Mutating a nanobody against a Chloroflexota lipoprotein

The target is a lipoprotein from Chloroflexota, or possibly one domain of it: MYKGIGSLLLLLALAACQSGGDSPAMAVENYLRTRITGDETRLVALACRAREAEARTEAASFAPMNATIKALSCRADGSDGQYTVVACQGEMVTNYAGETRTWDLGARRFRTLQEDGRWKVCGFAR

The starting nanobody, numbered sequentially along its chain, is: QVQLVESGGGLVQAGGSLRLSCAASGSTLDDDLVGWYRQAPGKQRDFLAVITDRGSIKYADSVKGRFTISRDNAKNTAYLQMNSLKVEDTAVYYCAAFEMRELFNYYWGQGTQVTVSS

The predicted pose of the binder on its target:
């Protein structure tokens, strides 16, 4: 009687350790959090192959911005052909040469698709 | 759409100077941030300088004191004055404009080669 309960709890603990990067929403959240770091290699890894060049220049653009993100939350929001569309809420705050600016992360929606079993960010939806 | 064209690159001896220009067409730079970046072969694109639409300026530590960014909104152009050039400044130099109103949009020029010889 004891041993069956312990095995079930262990399986639940292993499931809880699964990565949260397996959804369109999480892919976009990871992309947006990585973008503000200016880390080109990490950001390219989160982009679809067709958008790798854009991810490189986007990472370079953010490197000097000293950006932070507040209250980021994304959700799947329909389809656009082969893409899953993702809508977000939250703000990005940049401090650029002493000038603070706030950007609405919900102002654009994102396209995502799977490549090699992983969700990737593939530009903007209309 | 906005197009950016860099000019003023070329071959220069170490210790020399060059002035790069970034001319915009298709829209005005008035409300944009303008940045200069460079990329040496096999390396990532590195930030050099930015000037905001309000005139605030930031430089990378590697060029501070040697490079000066400016803008002339009447001519729809930004500039990078590069003094005391070193061989390690050899790269393709890019300007970028960042639209700051509704969405984070950015536009890049095609680049201009700067080669500093010893």
């Amino acid at each position: 009687m004891y041993k069956g309960i312990g095995s079930l709890l262990l399986l639940l603990a292993l499931a809880a350790c699964q990565s949260g990067g397996d959804s369109p929403a999480m892919a976009v959240e990871n992309y947006l959090r990585t973008r503000i770091t200016g880390d080109e290699t990490r950001l390219v890894a989160l982009a679809c192959r067709a958008r790798e060049a854009e991810a490189r220049t986007e990472a370079a653009s953010f490197a000097p911005m000293n950006a932070t993100i507040k209250a980021l939350s994304c959700r799947a929001d329909g389809s656009d052909g082969q893409y899953t569309v993702v809508a977000c809420q939250g703000e990005m705050v940049t401090n650029y040469a002493g000038e603070t600016r706030t950007w609405d992360l919900g102002a654009r929606r994102f396209r995502t698709l799977q490549e090699d079993g992983r969700w990737k960010v593939c530009g903007f939806a209309r | 759409q906005v197009q950016l064209v860099e000019s003023g690159g070329g071959l220069v001896q170490a210790g020399g100077s060059l002035r790069l220009s970034c001319a915009a067409s298709g829209s005005t730079l008035d409300d944009d941030l303008v940045g200069w970046y460079r990329q040496a072969p096999g390396k990532q694109r590195d930030f050099l300088a930015v000037i905001t639409d309000r005139g605030s300026i930031k430089y990378a530590d590697s060029v501070k004191g040697r490079f000066t960014i400016s803008r002339d909104n009447a001519k729809n152009t930004a500039y990078l004055q590069m003094n005391s050039l070193k061989v390690e400044d050899t790269a393709v130099y890019y300007c970028a404009a960042f639209e700051m109103r509704e969405l984070f949009n950015y536009y890049w020029g095609q680049g201009t080669q700067v080669t500093v010889s010893s």

All structures and changes in binding described here are computational predictions, unconfirmed by measurement.

What happens when the binder takes D53->G, R54->N and I57->F in CDR2, plus N105->S in CDR3? Predicted affinity is far lower, and no reliable pose emerges. Originally, D53 and R54 form salt bridges with the target's R101 and E99, N105 hydrogen-bonds to its R108, and I57 grazes its A97. Removing these complementary charges may be costly, but the mutations cannot be judged separately. The starting design remains the current lead.

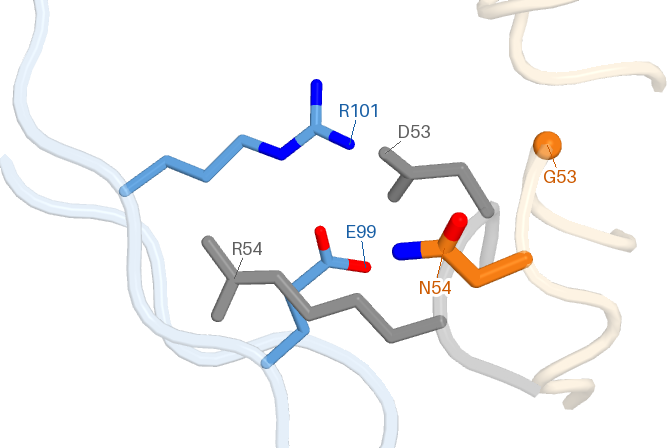
Binder R54->N and D53->G near target E99 and R101, with old side chains gray, new ones orange and target residues blue. Only one of the repeated predictions is pictured each time, with dashes for its possible hydrogen bonds; the text counts only contacts that most of the models share.

How does the binder respond to T52->I in CDR2 with F98->N, F104->W and Y106->H in CDR3? The modelled interface deteriorates sharply, again without a trustworthy pose. In the current lead, T52 hydrogen-bonds to target E99, while the aromatic residues cover target E58, S61, F62, M65 and W103. Isoleucine cannot make that hydrogen bond, and the other mutations reshape a largely hydrophobic surface, so several causes are possible.

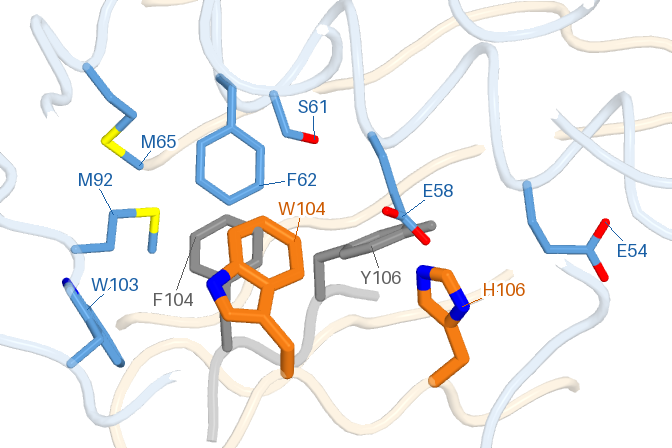
Binder F104->W and Y106->H with target E58, F62, M65 and W103.

What does F98->L in CDR3 do alone? It is predicted to strengthen binding. The phenylalanine lies against S61 and M65 of the target, whereas leucine meets the target's W103. Binder Y106 leaves target E58 and its hydrogen bond to the E54 backbone, and takes over S61 and M65. A smaller hydrophobic side chain seems to let the loop pack more comfortably. This variant becomes the current lead.

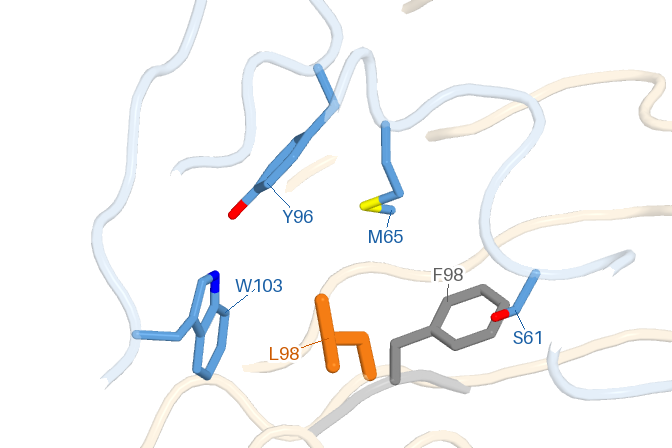
Binder F98->L with target S61, M65, Y96 and W103.

What if M100->I and F104->I are added in CDR3? Predicted binding is essentially unchanged. Binder residue 100 keeps target R101 but loses W103. F104 sits among the target's F62, M65, M92 and W103, while I104 turns to its R35, F110 and F124, and binder E102 gains a salt bridge with target R108. Gains and losses may cancel, and neither mutation is kept.

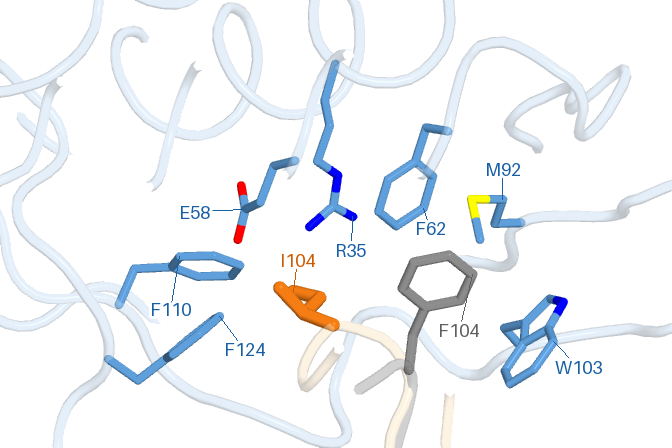
Binder F104->I with target R35, F62, W103, F110 and F124.

How do R101->K, L103->I, F104->N and Y106->L fare together in CDR3? The combination is computed to be strongly unfavorable. Binder residue 104 leaves the hydrophobic patch to hydrogen-bond with target R35, and residue 103 moves from target A107 and R108 onto F62, M92 and W103. Binder L106 touches target T57 and S61 but loses M65, while residue 101 stays peripheral. Since the patch is still occupied, the contacts do not readily explain the drop. The current lead stands.

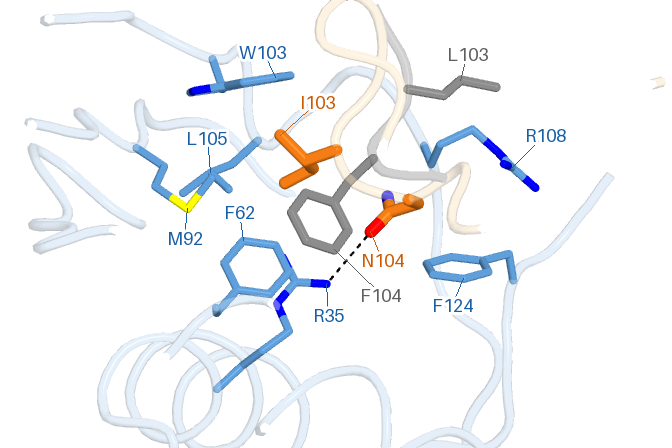
Binder F104->N and L103->I with target R35, F62, M92 and W103, the old binder laid onto the new pose.

What comes of shortening a CDR3 acid with E102->D? Predicted affinity is lower, so the variant is set aside. E102 only brushes the target's W103 and A107, whereas D102 forms a salt bridge with its R108. However, binder L103 shifts from A107 and R108 to target F62, M92 and W103, and binder F104 loses F62. The rearrangement may cost more in this loop than the charge pair returns.

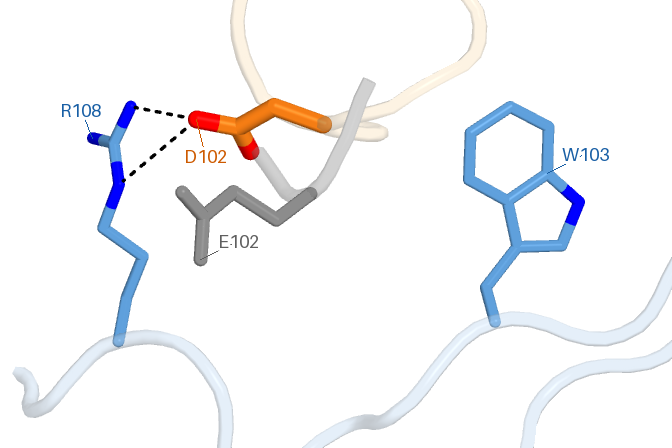
Binder E102->D with target W103 and R108, the old binder laid onto the new pose.

What is the effect of F104->N by itself? It is predicted to weaken binding greatly and is not adopted. The asparagine hydrogen-bonds to target R35 and rests against R108 and F124, giving up the ring's contacts with F62, M65, M92 and W103. Binder L103 also loses target A107 and R108. With the rest of CDR3 as it is, the polar contact apparently cannot replace the hydrophobic packing.

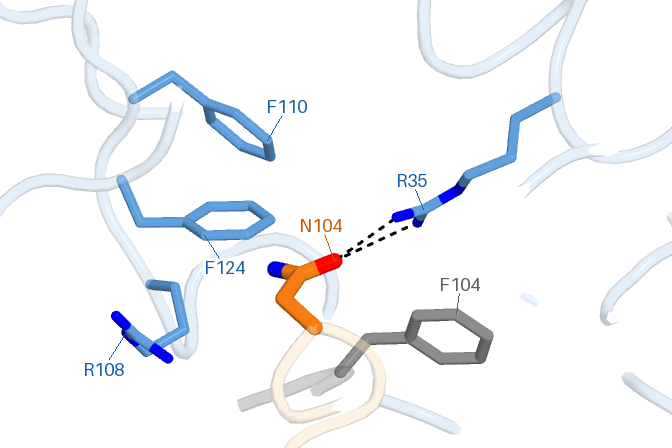
Binder F104->N with target R35, R108 and F124, the old binder laid onto the new pose.

Where does pairing T52->I in CDR2 with F104->I in CDR3 take the design? Predicted binding is severely reduced, and the binder cannot be placed with confidence. The current lead, which stays, uses T52 against target Y96 and E99 and F104 in the hydrophobic patch. Because I104 was tolerated alongside I100, suspicion falls on position 52, though this pair cannot settle it.

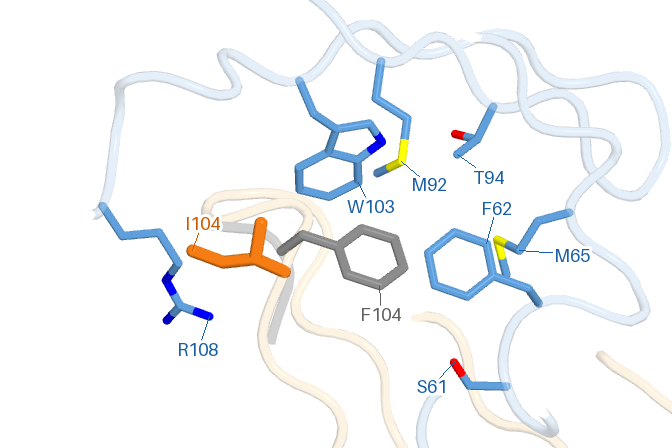
Binder F104->I with target F62, M65, M92 and W103, the variant laid onto the earlier pose.

What follows from T52->S, D53->L, S56->T and I57->Y, all in CDR2? The modelled interface deteriorates markedly. Binder S52 keeps the hydrogen bond to target E99 but loses the packing on it and on Y96. L53 cannot reproduce the salt bridge to target R101, T56 loses the serine's hydrogen bond to E99, and Y57 remains marginal. The likely cause is a loosened polar network, with no single mutation identified. Nothing carries forward.

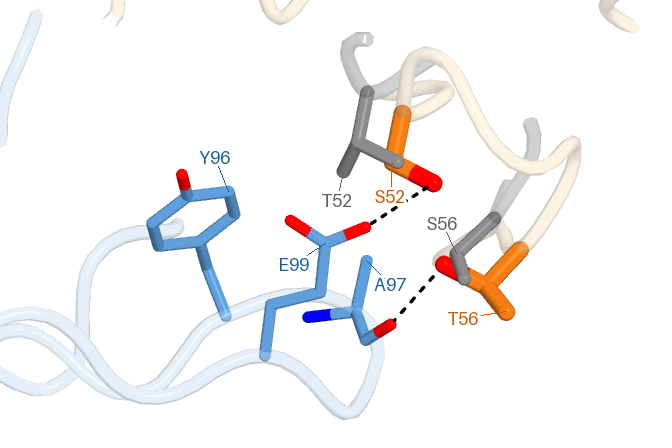
Binder T52->S and S56->T with target Y96, A97 and E99.

What about L33->V in CDR1 with S56->K in CDR2? The pair is computed to be unfavorable and is dropped. Binder V33 still touches target Y96. K56 lies against target E99 without forming a salt bridge, and the serine's hydrogen bond and contact with A97 disappear. A small hydroxyl may suit this spot better than a long cation, although the valine and accompanying CDR3 shifts could also contribute.

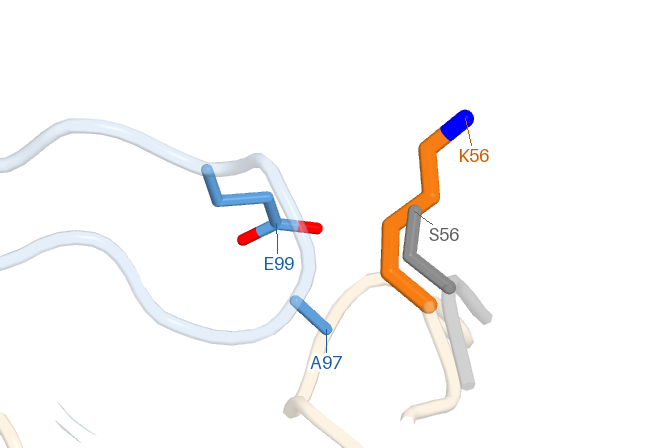
Binder S56->K with target A97 and E99.

How does the design respond to I57->S in CDR2 and L103->G in CDR3? Predicted affinity falls steeply, leaving the current lead in place. Binder residue 57 hardly reaches target A97 in either form. Glycine gives up the leucine's packing on target A107 and R108, and binder M100 loses target R101. Lost packing and a more flexible CDR3 are plausible causes, but the glycine is not tested separately.

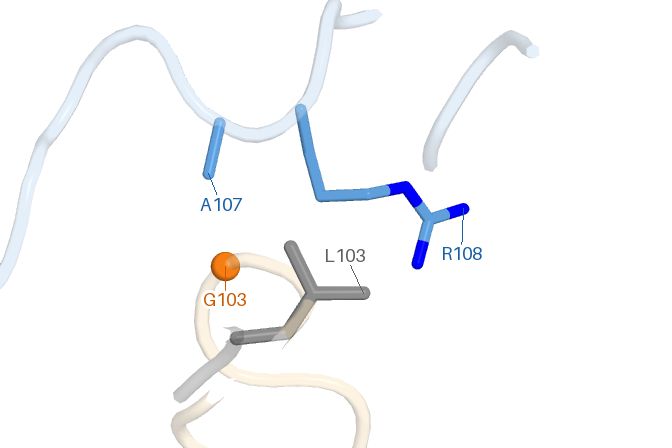
Binder L103->G with target A107 and R108.

What does T52->I do with no other mutation? It is predicted to weaken binding drastically, and the binder adopts a different pose. Threonine packs against target Y96 and E99 and hydrogen-bonds to the latter, while isoleucine ends up at target S61. The bulkier side chain, lacking a hydroxyl, probably fits poorly beside the carboxylate, consistent with both earlier variants carrying I52. T52 stays.

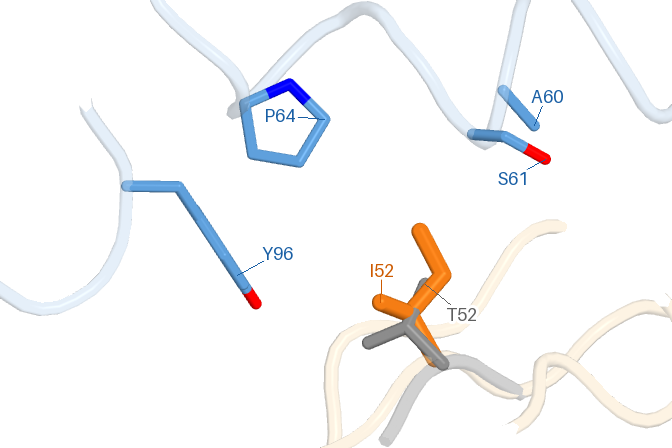
Binder T52->I with target S61 and Y96, the old binder laid onto the new pose.

What results from N105->L and Y106->F in CDR3? Predicted binding is much reduced, so both are discarded. Binder L105 cannot make the asparagine's hydrogen bond to target R108. F106 retains target S61 and M65 and adds F62, and binder E102 gains a salt bridge with R108. The missing polar groups may matter, but the contacts scarcely account for so large a loss.

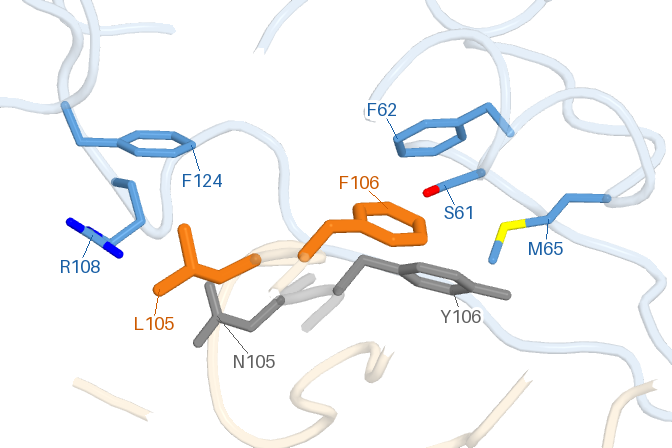
Binder Y106->F and N105->L with target S61, F62, M65 and R108.

What happens when M100->T accompanies F104->N in CDR3? The modelled interface improves, making this the current lead. Binder T100 largely withdraws from target R101 and W103, where methionine was packed, and N104 again hydrogen-bonds to target R35. Binder L103 now occupies the patch at target F62, M92 and W103, binder L33 reaches W103, and framework F47 gains target Y96. F104->N alone was strongly unfavorable in the predictions, so M100->T makes the difference in this background, perhaps by leaving room for repacking.

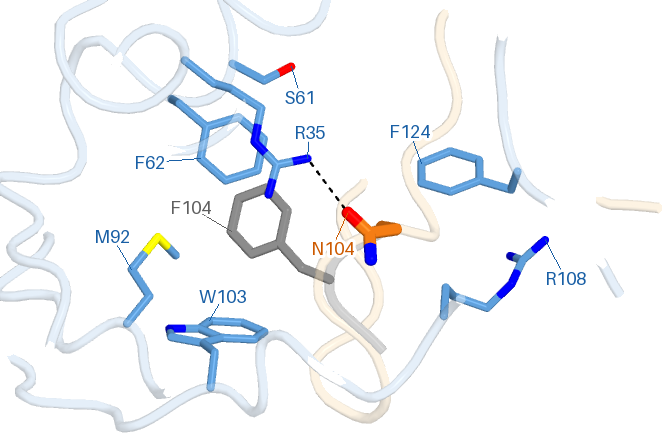
Binder F104->N with target R35, F62, W103, R108 and F124.

What does N105->R in CDR3 bring? Predicted affinity stays about level, and the mutation is not retained. Binder N105 now only skims target R108. Arginine packs against it, but brings like charges together, and binder E102 loses its packing there. Extra contact and repulsion may offset each other.

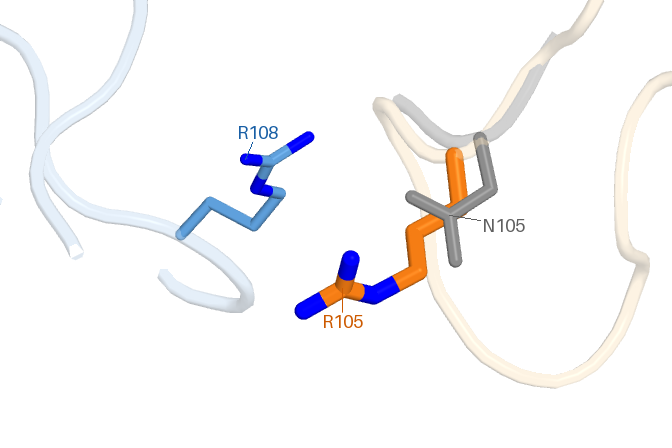
Binder N105->R with target R108.

How do E99->S, E102->D, L103->I and Y106->L work together in CDR3? They are predicted to strengthen binding, and the variant becomes the current lead. Binder residue 99 stays at the fringe of target W103, and D102 preserves the salt bridge to target R108. I103 adds target M65 to F62, M92 and W103. L106 trades a hydrogen bond with target E58 for packing on both E58 and S61. Fuller hydrophobic coverage may help, but no mutation can be credited alone. The last three all appeared in variants with reduced predicted binding, so context seems important.

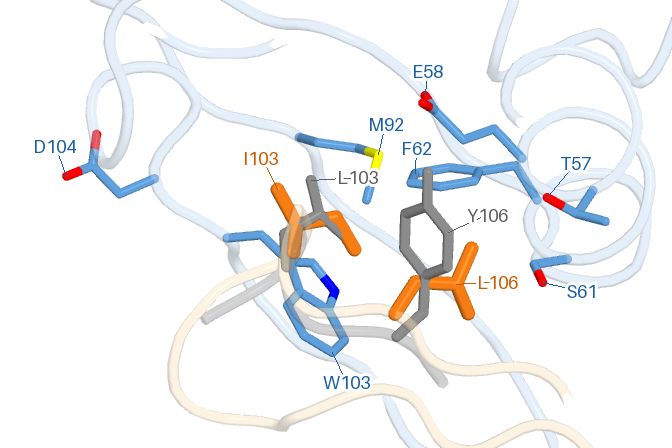
Binder L103->I and Y106->L with target E58, S61, F62, M92 and W103.

This variant is the best overall, with a confidently modelled interface and far higher predicted affinity than the start. It carries F98->L, E99->S, M100->T, E102->D, L103->I, F104->N and Y106->L: QVQLVESGGGLVQAGGSLRLSCAASGSTLDDDLVGWYRQAPGKQRDFLAVITDRGSIKYADSVKGRFTISRDNAKNTAYLQMNSLKVEDTAVYYCAALSTRDINNLYWGQGTQVTVSS

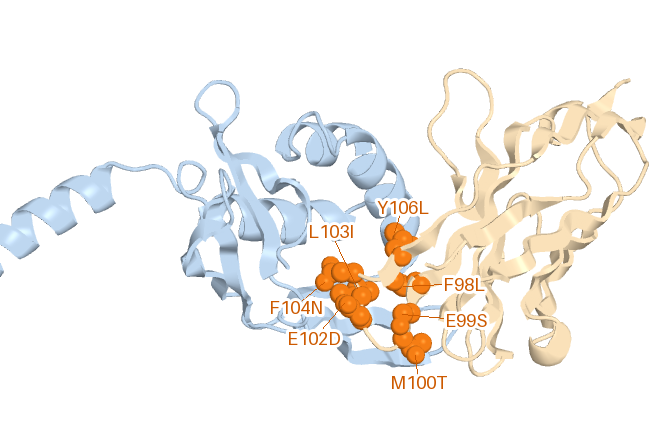
The final complex, with the target pale blue, the binder pale orange and side chains that differ from the start as orange spheres.

The predictions favor a binder that meets the target's charged strand residues with a polar CDR2: threonine at 52 and serine at 56 hydrogen-bonding to target E99, with D53 and R54 pairing with target R101 and E99. Nearby, binder L33, F47 and V50 supply hydrophobic contact with target Y96, and framework W108 rests on the target helix at T57, A60 and S61.

In CDR3, they favor hydrophobic cover for target F62, M65, M92 and W103, provided first by binder F104 and finally by I103, with leucines at 98 and 106 alongside. At the edge, an acid at binder 102 pairs with target R108, and asparagine at 104 hydrogen-bonds to target R35, an arrangement favored only with threonine at 100.

The predictions argue against isoleucine at binder 52, and against N104 or D102 introduced alone into the loop that still has M100. Less certainly, they discourage removing the CDR2 charges, replacing S56 or placing glycine at 103. Because CDR3 residues trade places on this target, their mutations are best judged in combination.